Interviewer: How does a small helical protein cover a greasy patch while also satisfying the charges around it? That is the problem posed by this site on an XRE family transcriptional regulator from Eubacteriales.

The target sequence is: MAFYEKISDYIEQNGIKQTFIADKCGWTKQKLYNLLHGRNRISVEDYEAICEALSVPFDFFCTKKTKTTSGS

The starting minibinder, 94 residues long, is: SRAMLRELRRRIRELRRRARTPRLKRQAREMMRNLRRIERLLEGFLAMPAAVLAFAITELENGLERGEAEQAAPYVERGLRRVEREIRRARAAQ

This is the structural model for those sequences.
Amino acid sequence: MAFYEKISDYIEQNGIKQTFIADKCGWTKQKLYNLLHGRNRISVEDYEAICEALSVPFDFFCTKKTKTTSGS
Amino acid sequence: SRAMLRELRRRIRELRRRARTPRLKRQAREMMRNLRRIERLLEGFLAMPAAVLAFAITELENGLERGEAEQAAPYVERGLRRVEREIRRARAAQ
Repeated sequence: MAFYEKISDYIEQNGIKQTFIADKCGWTKQKLYNLLHGRNRISVEDYEAICEALSVPFDFFCTKKTKTTSGS
Repeated sequence: SRAMLRELRRRIRELRRRARTPRLKRQAREMMRNLRRIERLLEGFLAMPAAVLAFAITELENGLERGEAEQAAPYVERGLRRVEREIRRARAAQ
């Protein structure tokens, strides 16, 4: 799944308003809408801002998350 | 962190093998060079902005899976440059 799909699913499932996220990111509603519908690709800066607005770890939507170091 | 670097290296090699245009082959080579610079810088710190590296891995994986490698490549590169800048800033500030 692409980032915009994972993020869209998360906010919908948790009843989070897009306006809340846009306000916390300092963005227009249109900018966030375009990102969450895949019209514009999400940059690393956009991704970080979204994770901050949602109060989740920055690796929350990534396919590989490190819960503990494997010791290598 | 090192596991994430090994995974990213593997995915960049896959991108290079599957690239169908000279432009994408060049982008893949640049990504590998950037990754090697990052690896050398990290030998002295043991720590890494894991979220930024994880972003780059995820973006590359999604690009390859969706046939969007060309569109994803500049975003992957931007992520890798961000990791490098963060590390260089920390080293220079000592």

Designer: Binder helix 3 lies against target F3, V44, Y47, F58 and C62, while helix 4 forms salt bridges with target R41, E45 and E48. All structures and outcomes here are computed, with no experimental confirmation.

Interviewer: What does N62R, in helix 3, do?

Designer: Predicted binding is reduced. The asparagine hydrogen-bonds to the backbone of target M1, and arginine may be too long to substitute. The variant cannot be placed reliably, so N62 stays.

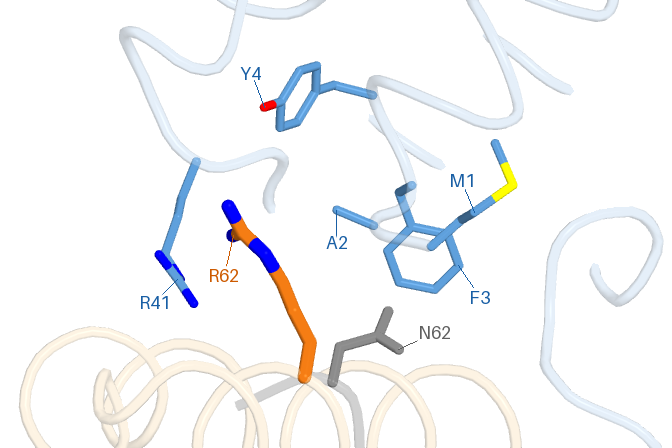
N62R near target M1, A2 and F3, with the old side chain gray, the new one orange and target residues blue. Each close-up shows one of several predicted models, with close polar atoms joined by dashes; some don't hold up in repeat predictions, and the text doesn't count them.

Interviewer: And R66V/Q71E, in helices 3 and 4?

Designer: A predicted gain, and both carry forward. Valine gives up arginine's contact with target A2 and salt bridge to target E5, while position 71 still only grazes target R41. Binder N62 now meets target A2, and binder E61 pairs with target K65. Neither replacement can be credited alone.

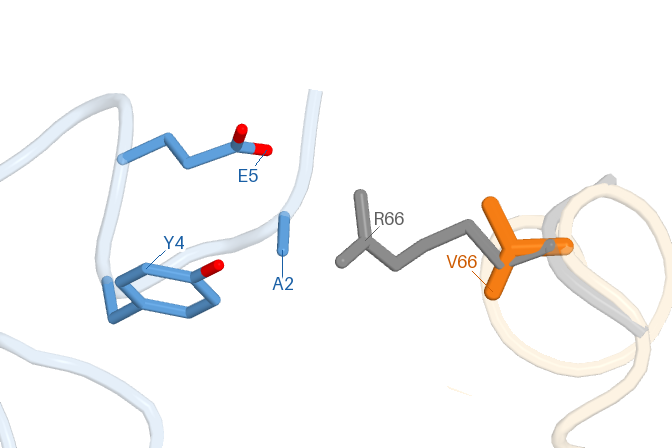
R66V beside target A2, Y4 and E5.

Interviewer: What about F55W, in helix 3?

Designer: Predicted binding is essentially unchanged, so F55 stays. Both rings rest on target F3, S43, V44 and Y47. Tryptophan adds target F58, and binder A50 reaches target T66, but the bridge to target K65 disappears, perhaps offsetting those additions.

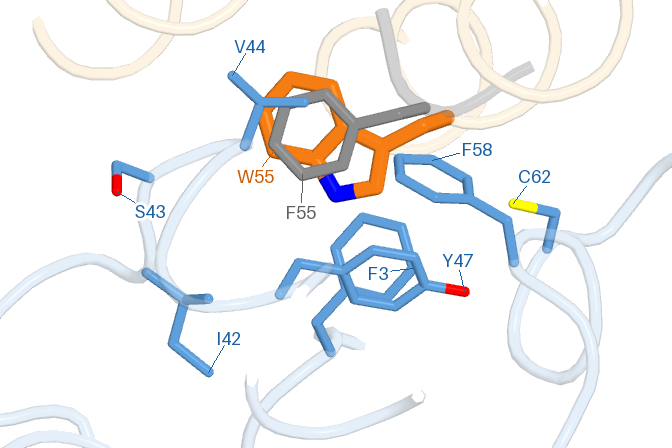
F55W among target F3, V44, Y47 and F58.

Interviewer: How does T58N/R82E fare?

Designer: It brings a large predicted loss, with no dependable pose. Binder T58 normally touches target F3 and C62 and hydrogen-bonds to the backbone of target T63. Binder R82 pairs with target E48, which would probably repel a glutamate. Either replacement could be responsible.

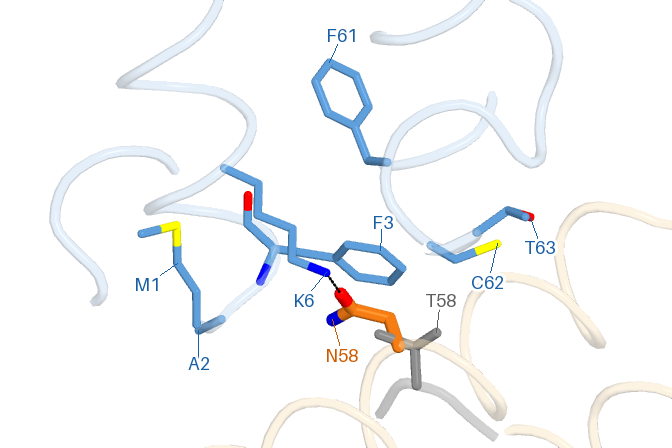
T58N near target F3, C62 and T63.

Interviewer: What happens with L46Q, in a binder loop?

Designer: The modelled interface improves greatly, making this the best design so far. Neither residue keeps a consistent contact with the target, so the contacts do not explain it.

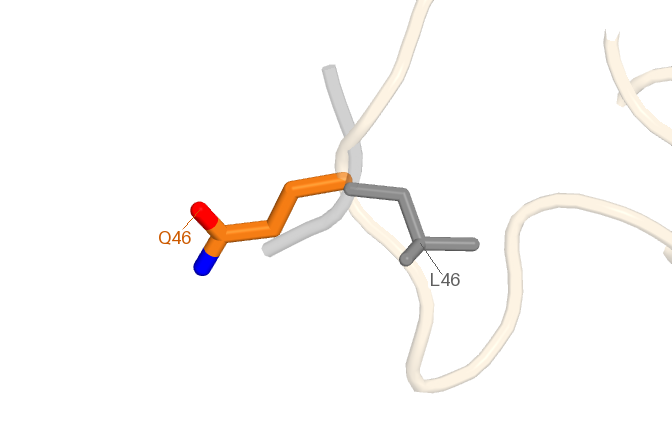
L46Q, with no target residue close enough to draw.

Interviewer: And E59V, in helix 3?

Designer: The calculation strongly disfavors it, and the binder's placement becomes uncertain. Valine cannot reproduce the glutamate's salt bridge with target R41, which suggests that this charge pair matters.

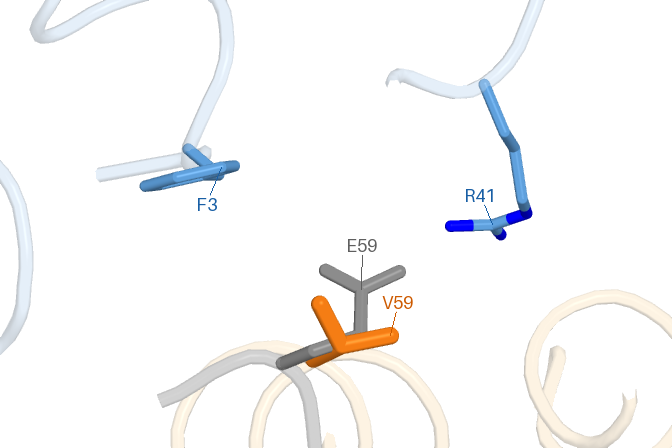
E59V beside target F3 and R41.

Interviewer: What comes of F55Q/A72L/Y75I/G79P?

Designer: Predicted binding is sharply reduced, and no convincing complex emerges. The binder loses both the ring against target F3, V44 and Y47 and the ring against target R41, I42 and S43. Binder A72 and G79 make only marginal contact, though proline could disrupt helix 4. These effects cannot be separated.

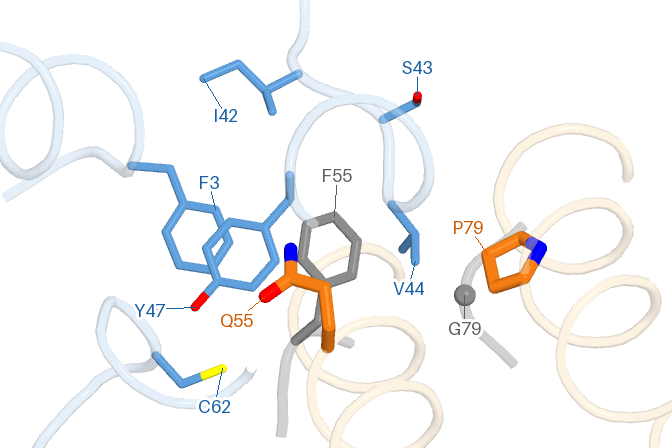
F55Q and G79P with target F3, S43, V44 and Y47.

Interviewer: How about A51W, in helix 3?

Designer: It is predicted to be helpful and is kept. Alanine reaches only target F58, whereas tryptophan also spans target V44, Y47 and E48, plausibly burying more nonpolar surface. In binder helix 1, M4 gains contact with target K64 and T66, and E7 with that same lysine. Binder R11 no longer sits near the like-charged target K65, while binder V52 loses target F58.

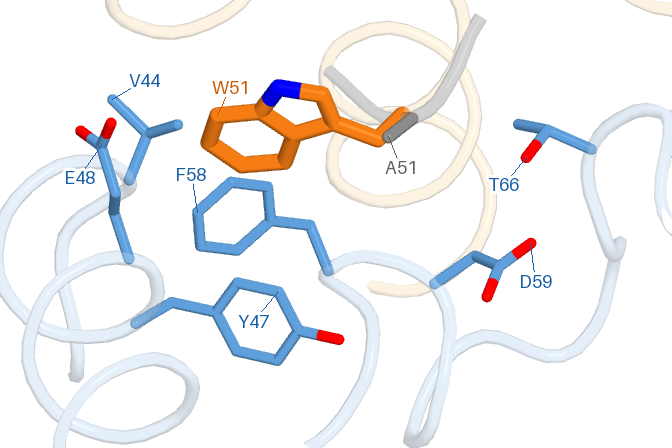
A51W among target V44, Y47, E48 and F58.

Interviewer: What does M4R do in helix 1?

Designer: The modelled interface deteriorates badly. Methionine lies against target K64 and T66, but arginine finds no lasting partner, perhaps because the lysine repels it. Binder E7, A50 and I57 also lose their contacts with that stretch.

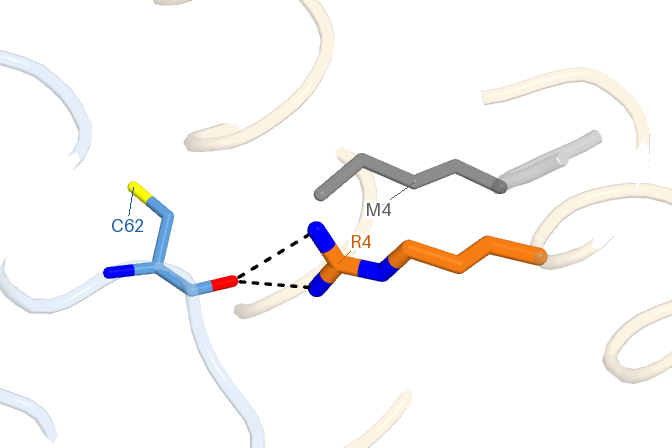
M4R near target C62, with the old binder laid onto the new pose.

Interviewer: And the combination M4R/F55W?

Designer: That is also a large predicted loss. The pose shifts, and binder R4 hydrogen-bonds to the backbone of target C62. Binder W55 covers target F3, V44 and Y47 but misses S43. Packing against target K64 and T66 is lost again, consistent with the arginine being the main problem.

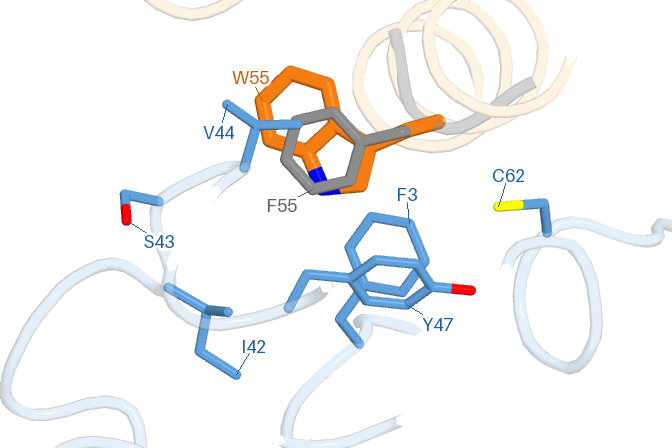
F55W with target F3, S43, V44 and Y47.

Interviewer: What about M4R/W51A/F55W/E71Q?

Designer: It is predicted to be very harmful, leaving no trustworthy pose. Besides repeating the previous pair, it returns binder positions 51 and 71 to their starting residues, removing the broad tryptophan contact at 51. The individual costs are unresolved.

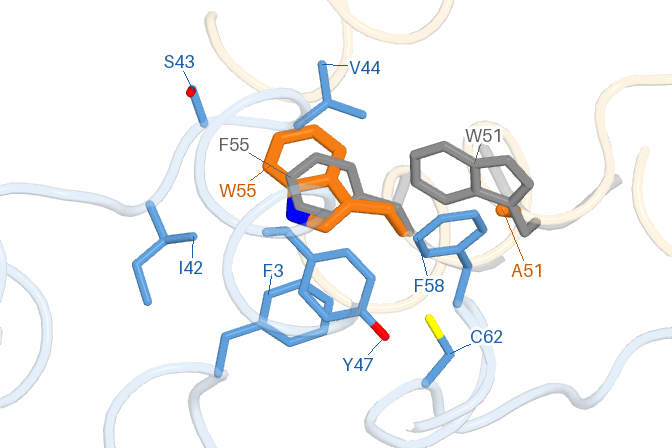
F55W and W51A near target F3, V44, Y47 and F58, with the variant laid onto the earlier design's pose.

Interviewer: How does the round with W51V/A54V/F55H/R85H go?

Designer: Predicted binding is greatly reduced, and the docking is uncertain. Valine shrinks position 51 and histidine makes 55 more polar, probably weakening coverage of target V44 and Y47. Binder V54 might crowd target C62, while the original binder R85 only brushes target E45. No single cause is isolated.

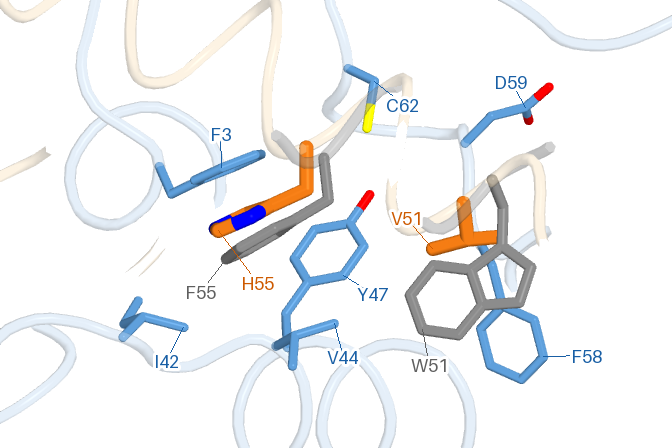
W51V and F55H near target F3, V44, Y47 and F58, with the variant laid onto the earlier design's pose.

Interviewer: And A54I/F55M/I57F/A72P?

Designer: This set is heavily disfavored by the calculation, which settles on no reliable arrangement. It enlarges the residues facing target C62 and K64, removes the ring at binder position 55 and puts proline into helix 4. Crowding, poorer packing or helix distortion could each contribute.

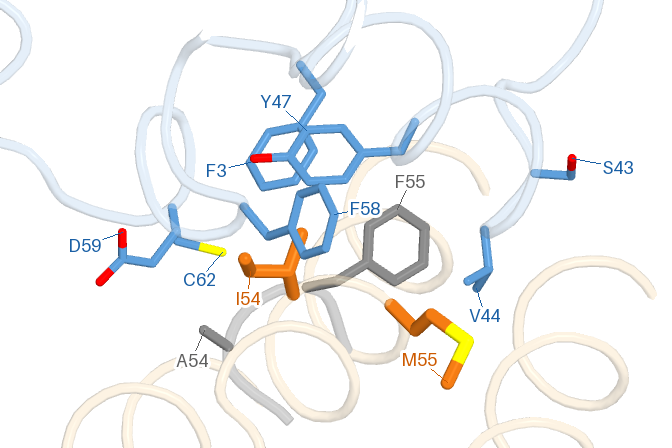
F55M and A54I near target F3, Y47, F58 and C62.

Interviewer: What does A72D do in helix 4?

Designer: It gives a large predicted loss. Alanine just skims target R41, and aspartate forms no steady contact despite its complementary charge. Helix 1 loses its packing on target K64 and T66, and binder R11 approaches target K65. Those distant changes may matter, but their link to position 72 is unclear.

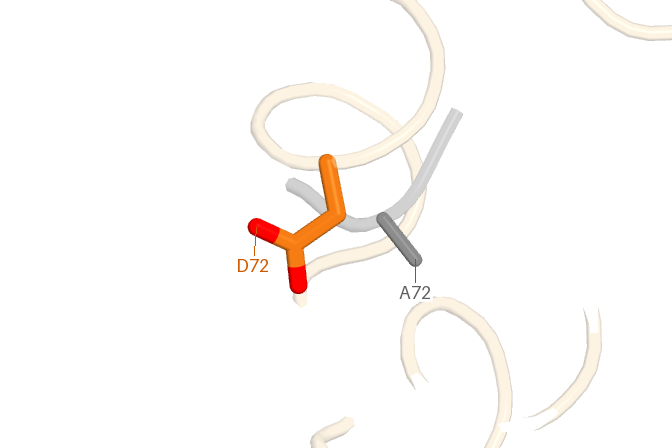
A72D, with the old binder laid onto the new pose and no target residue close enough to draw.

Interviewer: And Q27I, in helix 2?

Designer: It is predicted to be harmless but offers no clear gain. Neither residue engages the target, and the best design so far keeps Q27.

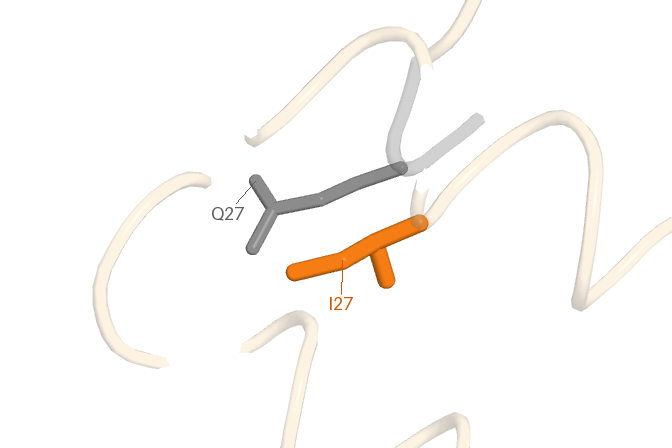
Q27I, with no target residue near enough to show.

Interviewer: What happens with V52S/F55W/E71L/Y75F?

Designer: Predicted binding is improved, and all four are kept. Binder W55 and F75 retain their predecessors' partners, so the tyrosine hydroxyl seems dispensable here. Binder S52 loses a faint contact with target V44, and binder L71 only grazes target R41. Target K64 now meets binder A54 instead of I57. These similar contacts do not explain the gain, and F55W alone is neutral in the earlier round, so credit belongs to the set.

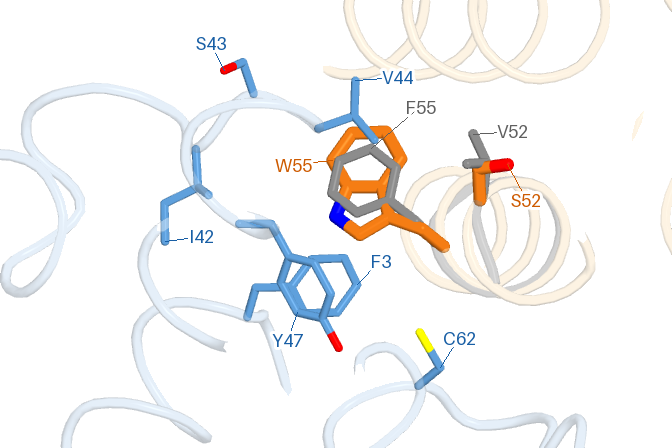
F55W and V52S near target F3, S43, V44 and Y47.

Interviewer: Which design is best overall?

Designer: That one, a large predicted gain over the start, carrying L46Q/A51W/V52S/F55W/R66V/Q71L/Y75F. Its interface is modelled with confidence.

Its sequence is: SRAMLRELRRRIRELRRRARTPRLKRQAREMMRNLRRIERLLEGFQAMPAWSLAWAITELENGLEVGEAELAAPFVERGLRRVEREIRRARAAQ

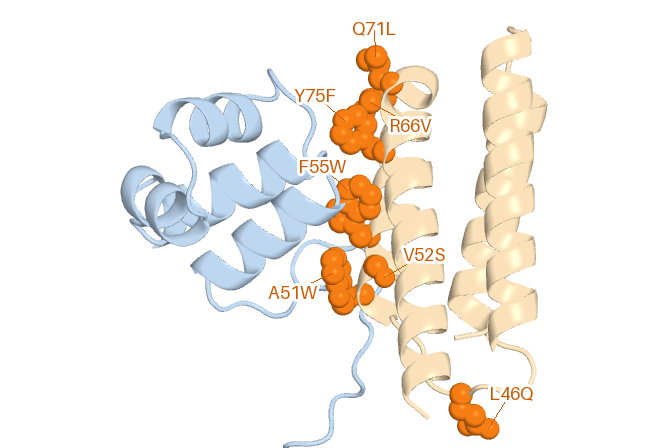
The whole final complex, with the target pale blue, the binder pale orange and side chains that differ from the start as orange spheres.

Interviewer: So what does this target want from a binder?

Designer: The predictions favor an aromatic centre: tryptophan at binder position 51 over target V44, Y47 and F58, phenylalanine or tryptophan at 55 against target F3, and tyrosine or phenylalanine at 75 along target R41 to S43. Beside it, the favored designs keep a small A54, polar T58 and N62, and an uncharged M4 that lies on target K64 and T66. At the rim, binder acids E59 and E68 pair with target R41, while binder R78 and R82 pair with target E45 and E48. Glutamine is preferred to leucine at binder position 46, for unexplained reasons.

The calculations advise against arginine at binder positions 4 and 62, valine at 59 and aspartate at 72. They also disfavor combinations that strip away the large aromatic side chains, reverse the charge at 82 or put proline into helix 4.